# Designing a minibinder against Aspergillus kawachii beta-glucosidase

The surface that the binder covers is a largely hydrophobic helix near the end of the target chain, together with neighbouring loops. The target is beta-glucosidase from Aspergillus kawachii, possibly just one domain of it, and the binder is a 69-residue minibinder with three helices.

Target sequence: MVFQCDKIFYTDLNVPSIEALSVYPSGKKSVSRPVNLWDVIANVTVSVTNTGDRARAEIPQLYLSYPESAKQPVRQLQGFERVELARRERSTVTFPIRRQDVSFWDVEAEQWAVKEGEYKFSAGASSRDLRLSRTVTIRTDRCLVLAVVRVINNSLIV

Starting binder: GPEEDKKFLIEAFNLAEEIQRKLQSLSPEKRQAQINYVAQPLNPSLSKEQKMQTILDRLNAARAFVDSQ

All structures and binding outcomes here come from computation, not experiment. Each design adds substitutions to the incumbent, the best binder so far, and is compared with it. Target residues are labelled as such; all others belong to the binder.

## Glutamate 17 to tryptophan, isoleucine 35 to tyrosine, glutamine 40 to glutamate

In the starting binder, Glu17 forms a salt bridge with target Arg142, Ile35 packs against target Cys143 and Leu144, and Gln40 grazes target Val151. The design scores about level with the incumbent, which stays. Trp17 lies against target Arg142 and Val145, Tyr35 adds a hydrogen bond to target Asp141, and Glu40 remains peripheral. The new contacts may simply offset the lost salt bridge.

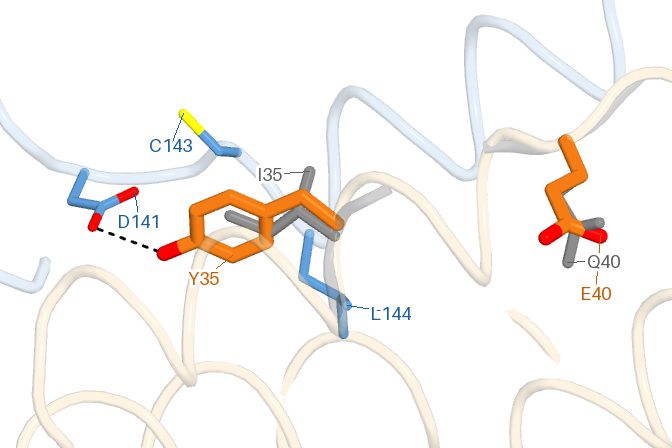
Isoleucine 35 to tyrosine and glutamine 40 to glutamate near target Asp141, Cys143 and Leu144, with old side chains gray, new ones orange and target residues blue. The close-ups each come from a single predicted structure, whose polar contacts are dashed; the text counts only contacts that most of the models share.

## Phenylalanine 8 to aspartate, phenylalanine 13 to tryptophan, glutamine 20 to tyrosine, leucine 42 to histidine

Phe8 covers target Ile152 and Leu156, while Phe13 covers target Val145, Val148, Val149 and Ile152. Gln20 hydrogen-bonds to the backbone of target Cys143 and Leu144, and Leu42 touches target Val151 and Ser155. This design scores below the incumbent and has no reliable pose. Putting charged or polar groups against hydrophobic surface is a plausible cause, though no single substitution can be blamed.

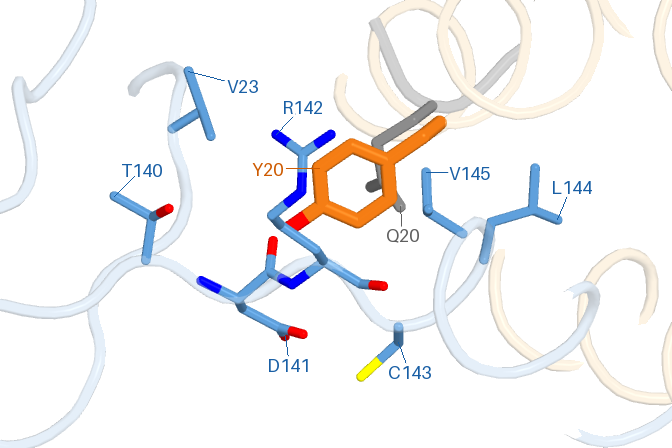
Glutamine 20 to tyrosine, overlaid on the incumbent's pose near target Arg142, Cys143, Leu144 and Val145.

## Isoleucine 19 to phenylalanine, arginine 21 to valine, glutamine 34 to phenylalanine, alanine 39 to leucine

Ile19 rests on target Leu144 and Arg21 on target Tyr24. Gln34 brushes target Leu144, as Ala39 does target Ala147 and Val151. The result scores below the incumbent, with its placement uncertain. The larger side chains at 19, 34 and 39 may crowd the target helix.

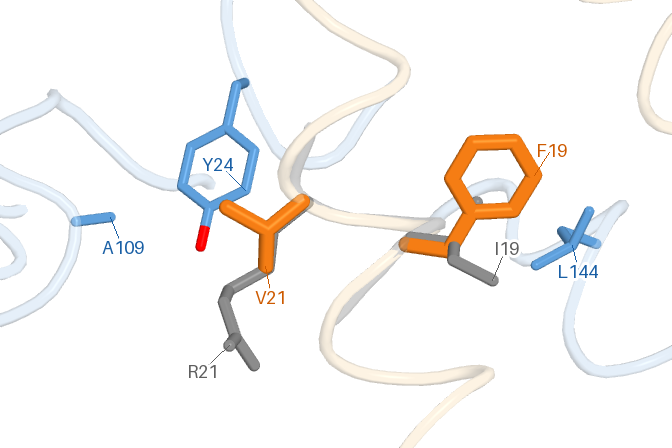
Arginine 21 to valine and isoleucine 19 to phenylalanine, overlaid on the incumbent's pose near target Tyr24, Ala109 and Leu144.

## Glutamate 29 to serine, asparagine 36 to aspartate, lysine 51 to leucine

Glu29 and Asn36, in the second helix, have no steady contact with the target. Lys51 touches target Ser155 and Leu156 and hydrogen-bonds to the former's backbone. The design scores far above the incumbent and replaces it.

Ser29 now meets target Tyr24. Asp36 sits against target Ser22 and hydrogen-bonds to the backbone of target Val23, while Leu51 gives target Leu156 a nonpolar partner. Gln32 also reaches target Val23 and Tyr24, and Gln20 gains a hydrogen bond to the backbone of target Val145, although Glu17 loses its salt bridge. The gain probably comes in part from anchoring the second helix on the target's Ser22 to Tyr24 loop.

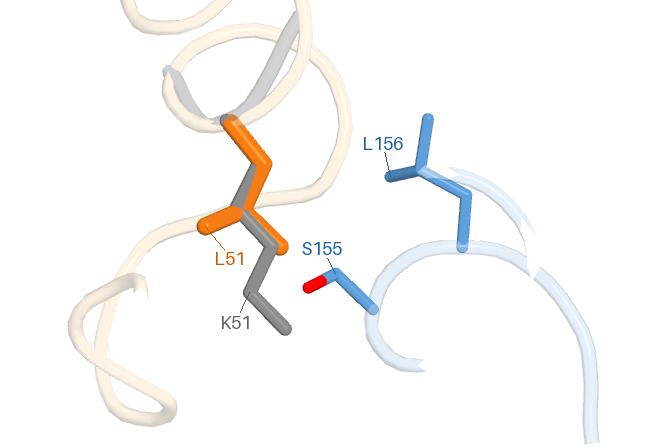
Lysine 51 to leucine beside target Ser155 and Leu156.

## Asparagine 14 to serine, serine 29 to glutamate, aspartate 36 to asparagine, leucine 51 to lysine

Asn14 makes no lasting target contact. Ser29 and Asp36 hold the target's Ser22 to Tyr24 loop, and Leu51 touches target Leu156. With these reversals and Ser14, the binder scores far below the incumbent. Positions 29 and 36 disengage, and Lys51 regains its hydrogen bond to target Ser155. Since Ser14 is also out of contact, this supports the value of Ser29, Asp36 and Leu51 as a group.

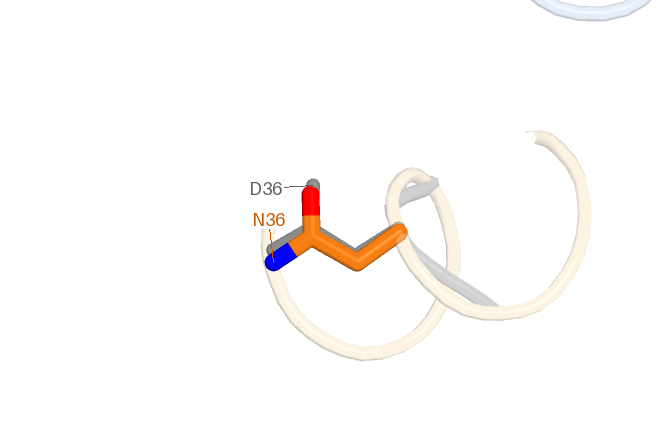
Aspartate 36 to asparagine, with no target residue close enough to draw.

## Phenylalanine 8 to isoleucine, serine 29 to glycine, glutamine 32 to leucine

Phe8 lies on target Ile152 and Leu156, and Ser29 on target Tyr24. Gln32 touches target Val23 and Tyr24 and hydrogen-bonds to the backbone of target Asp141. The design scores far below the incumbent. Ile8 loses contact, Gly29 only skims target Ala20, and Leu32 moves to target Arg139 and Arg142. Leucine cannot make glutamine's side-chain hydrogen bond, which may help explain the shift.

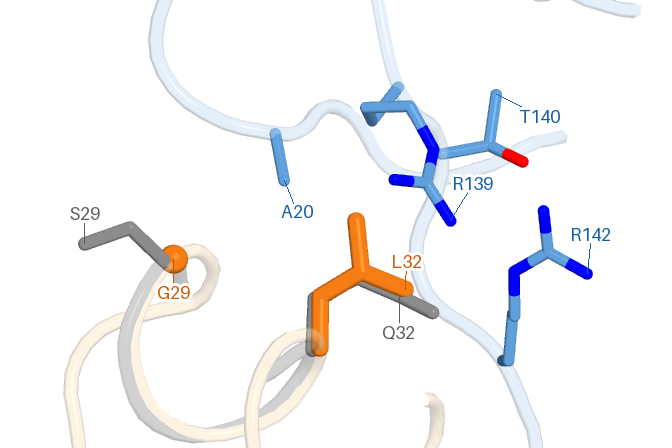
Glutamine 32 to leucine and serine 29 to glycine near target Ala20, Arg139, Thr140 and Arg142.

## Phenylalanine 8 to tyrosine, phenylalanine 13 to leucine, glutamine 32 to glutamate

Both phenylalanines cover the target helix, and Gln32 links target Tyr24 and Asp141. The combination scores far below the incumbent. Tyr8 has no steady contact, and Leu13 hardly reaches target Val145, Val148 and Val149. Glu32 forms a salt bridge with target Arg142 but sits near the like-charged target Asp141. Lost packing and charge repulsion probably outweigh the new bridge.

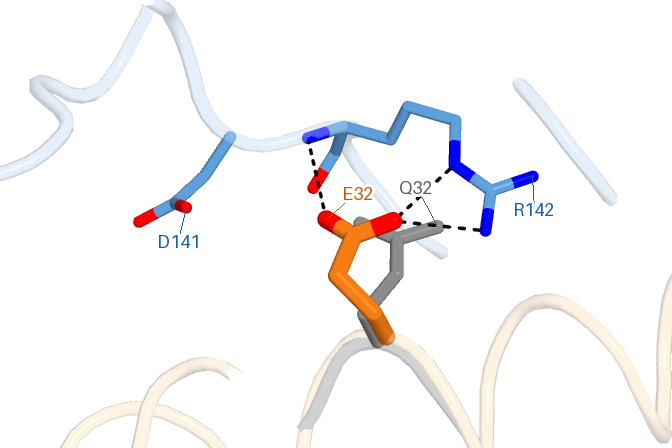
Glutamine 32 to glutamate beside target Asp141 and Arg142.

## Glutamate 17 to histidine, alanine 33 to glutamine

Glu17 now only grazes target Val145, and Ala33 has no steady partner. This pair scores far below the incumbent. His17 packs against target Val145 and Gln33 stays out of contact, while Gln20 loses its hold on target Val145 and Ser29 leaves target Tyr24. Those losses may account for the drop, but the contacts do not show why they occur.

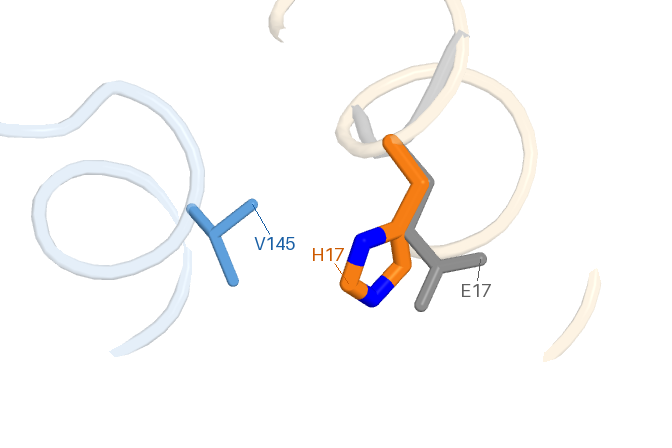
Glutamate 17 to histidine beside target Val145.

## Glutamine 20 to leucine, alanine 39 to glutamate

Gln20 hydrogen-bonds to the backbone of target Leu144 and Val145. Ala39 sits against target Asp141, and its backbone hydrogen-bonds to target Arg150. The design scores far below the incumbent, and no dependable pose emerges. Gln20 probably satisfies exposed backbone groups at the start of the target helix, which leucine cannot do. Glu39 also brings negative charge to a site beside target Asp141.

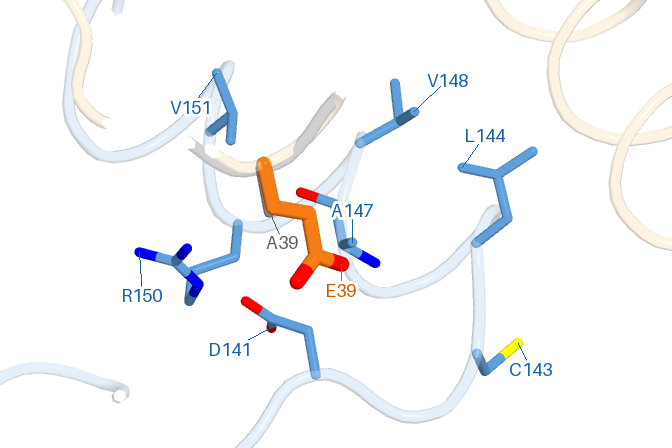
Alanine 39 to glutamate, overlaid on the incumbent's pose near target Asp141, Ala147, Arg150 and Val151.

## Glutamate 17 to isoleucine, valine 38 to glycine, alanine 39 to tyrosine

Glu17 is at the edge of target Val145, Val38 touches target Leu144, and Ala39 lies by target Asp141 and Arg150. The variant scores far below the incumbent and cannot be placed with confidence. Glycine removes a packing side chain and tends to loosen helices, while tyrosine may be too large for alanine's space.

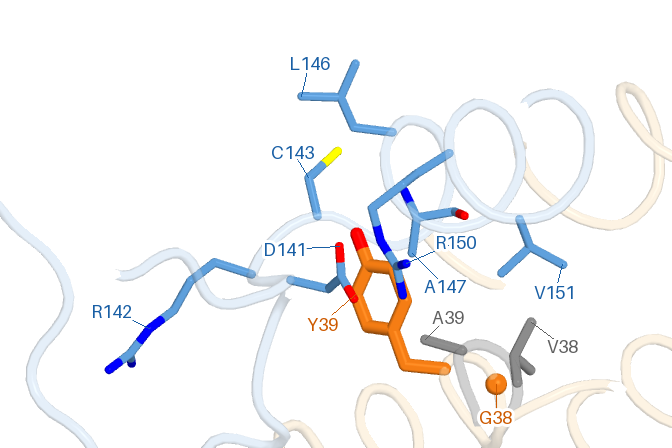
Alanine 39 to tyrosine and valine 38 to glycine, overlaid on the incumbent's pose near target Asp141, Ala147 and Arg150.

## Leucine 9 to phenylalanine, isoleucine 19 to glutamine, glutamine 20 to aspartate, aspartate 36 to glycine

Leu9 touches target Ile152 and Ile19 touches target Leu144. Gln20 and Asp36 hydrogen-bond to the backbone of the target's helix and loop, respectively. Together the substitutions score far below the incumbent, with no trustworthy pose. Both polar anchors are probably disrupted, since aspartate is shorter than glutamine and glycine has no side chain.

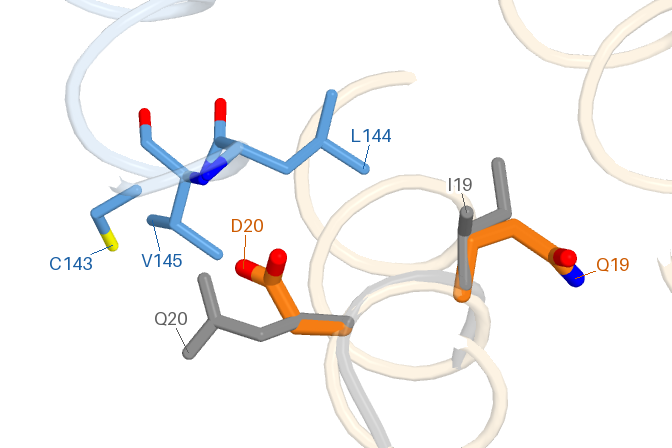
Glutamine 20 to aspartate and isoleucine 19 to glutamine, overlaid on the incumbent's pose near target Cys143, Leu144 and Val145.

## Phenylalanine 13 to methionine, glutamate 17 to aspartate, aspartate 36 to arginine, alanine 39 to glutamate

Phe13 spans the target helix from Val145 to Ile152, and Glu17 brushes target Val145. Asp36 binds the backbone of target Val23, and Ala39 adjoins target Asp141. This design scores far below the incumbent. Met13 keeps only target Val149, Asp17 stays marginal, and Arg36 lets go of the loop. Glu39 forms a salt bridge with target Arg142, apparently too little to compensate.

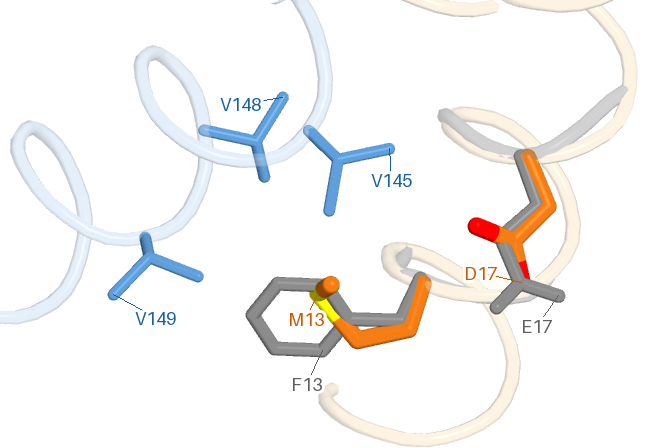
Phenylalanine 13 to methionine and glutamate 17 to aspartate near target Val145, Val148 and Val149.

## Glutamate 17 to phenylalanine, serine 29 to glutamate, isoleucine 35 to leucine

Glu17 skims target Val145, Ser29 meets target Tyr24, and Ile35 fits against target Asp141, Cys143 and Leu144. The binder scores far below the incumbent, and its pose is unresolved. Glutamate at 29 made no steady contact in earlier designs, so losing the fit to target Tyr24 is one possible reason.

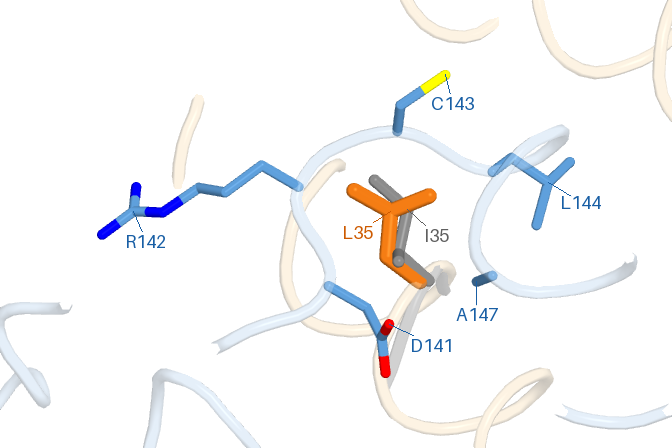
Isoleucine 35 to leucine, overlaid on the incumbent's pose near target Asp141, Cys143 and Leu144.

## Glutamate 17 to histidine, leucine 23 to methionine, alanine 61 to serine, aspartate 67 to glutamate

Glu17 has slight contact with target Val145, and Leu23 rests on target Leu144. Ala61 and Asp67 make no steady target contact. The design scores above the incumbent and takes its place. His17 packs against target Val145, Met23 keeps the contact with target Leu144, and Ser61 and Glu67 remain unengaged. Closer packing may help, but His17 also appeared in a much poorer design and cannot take the credit alone.

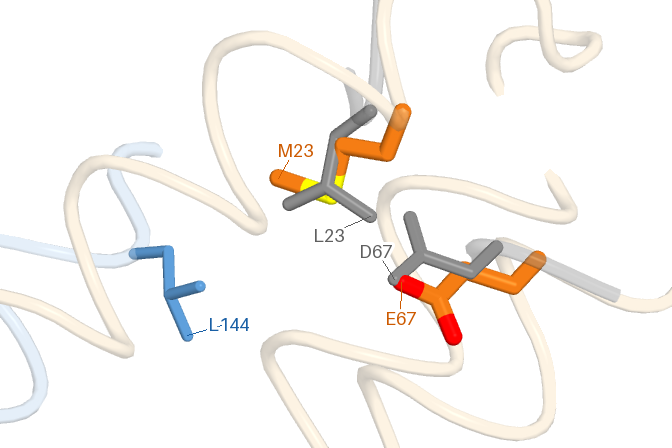
Leucine 23 to methionine and aspartate 67 to glutamate, with target Leu144.

## Phenylalanine 8 to isoleucine, aspartate 36 to tyrosine

Phe8 covers target Ile152 and Leu156, and Asp36 now hydrogen-bonds to the backbone of target Val23 and Tyr24. The pair scores far below the incumbent and leaves the pose uncertain. Isoleucine at 8 already failed to hold contact once, and a bulky tyrosine is unlikely to reproduce the carboxylate's fit to the loop.

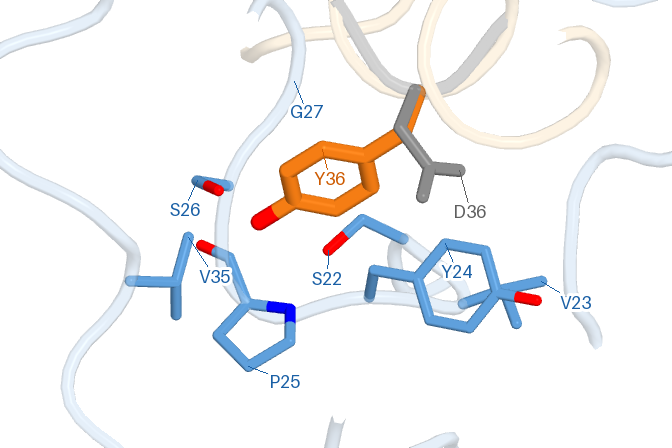
Aspartate 36 to tyrosine, overlaid on the incumbent's pose near target Ser22, Val23, Tyr24 and Pro25.

## Glutamine 20 to arginine, alanine 39 to leucine

Gln20 hydrogen-bonds to the backbone of target Val145, and Ala39 sits by target Asp141 and Arg150. The result scores far below the incumbent, again without a reliable pose. Arginine's side chain cannot accept hydrogen bonds from backbone amides as glutamine's can, and leucine may overfill position 39.

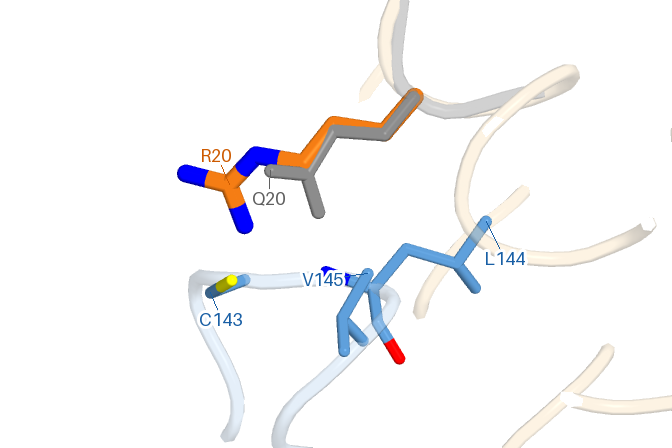
Glutamine 20 to arginine, overlaid on the incumbent's pose near target Cys143, Leu144 and Val145.

## Isoleucine 19 to threonine, alanine 33 to glutamine

Ile19 packs against target Leu144, and Ala33 just reaches target Tyr24. This design scores above the incumbent and becomes the new one. Thr19 keeps its contact, Gln33 lies against target Tyr24, Gln20 packs on target Leu144, and Leu59 reaches target Leu144 and Val148. The smaller threonine may let the target helix settle closer, while Gln33 extends the loop contact. His17 and Gln33 scored poorly together earlier, so their effect appears to depend on the surrounding sequence.

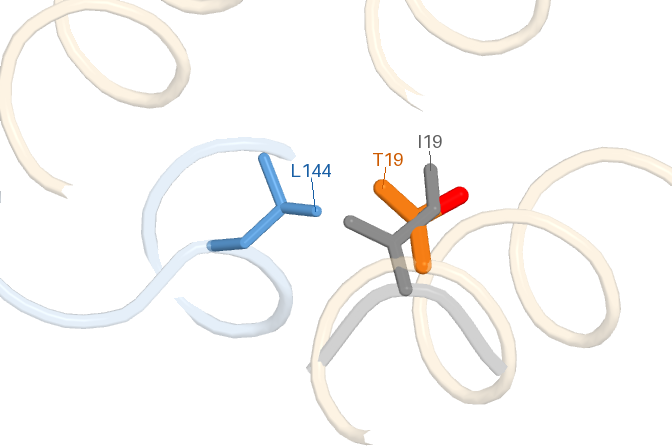
Isoleucine 19 to threonine beside target Leu144.

## Phenylalanine 13 to asparagine, threonine 19 to valine, methionine 52 to leucine, leucine 59 to valine

Phe13 covers the middle of the target helix, and Thr19 touches target Leu144. Met52 meets target Leu156, and Leu59 meets target Leu144 and Val148. The design scores far below the incumbent and has no dependable pose. Replacing the aromatic ring with a small polar amide probably removes much of the hydrophobic packing, and shortening Leu59 may add to the loss.

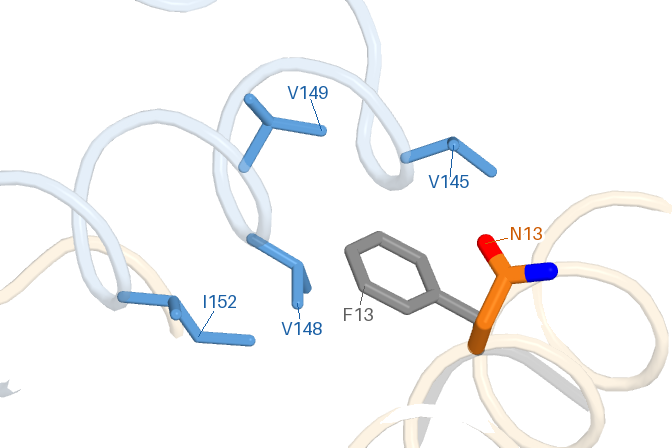
Phenylalanine 13 to asparagine, overlaid on the incumbent's pose near target Val145, Val148, Val149 and Ile152.

## The resulting binder

The best design is the one that introduces Thr19 and Gln33. It also carries His17, Met23, Ser29, Asp36, Leu51, Ser61 and Glu67. It scores far above the starting binder, and its interface is predicted with confidence.

Final binder: GPEEDKKFLIEAFNLAHETQRKMQSLSPSKRQQQIDYVAQPLNPSLSKEQLMQTILDRLNSARAFVESQ

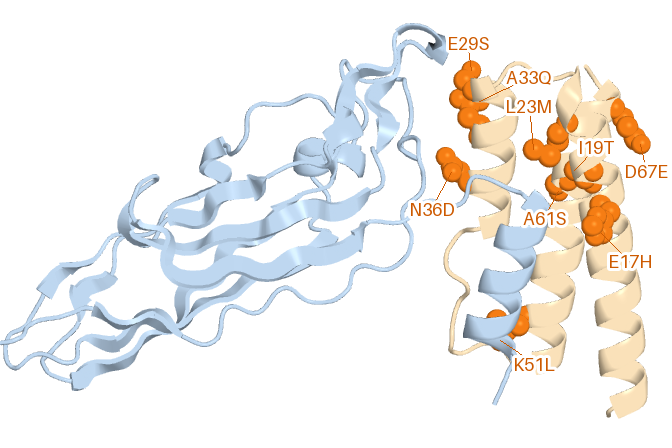
The final complex, with the target pale blue, the binder pale orange and side chains that differ from the start as orange spheres.

## What this target wants from a binder

The predictions favor hydrophobic cover along the target helix from Leu144 to Leu156. Phe8 and Phe13 are central, supported by Leu9, Leu42, Leu51, Met52, Ile55 and Leu59. Around target Leu144, they favor a snug fit from Thr19, Met23, Ile35 and Val38.

They also favor polar side chains that reach the target's backbone: Gln20 at the start of the helix, Gln32 at target Asp141, and Asp36 at target Val23 and Tyr24. A small Ser29 and a longer Gln33 complete the contact with target Tyr24.

Every design that replaces Phe8, Phe13, Gln20, Gln32 or Asp36, or enlarges Ala39, scores below its incumbent, so those changes are best avoided, although none is tested alone. New salt bridges to target Arg142 or Asp141 never accompany an improvement. The predictions favor preserving the packing and backbone hydrogen bonds over adding such charge pairs.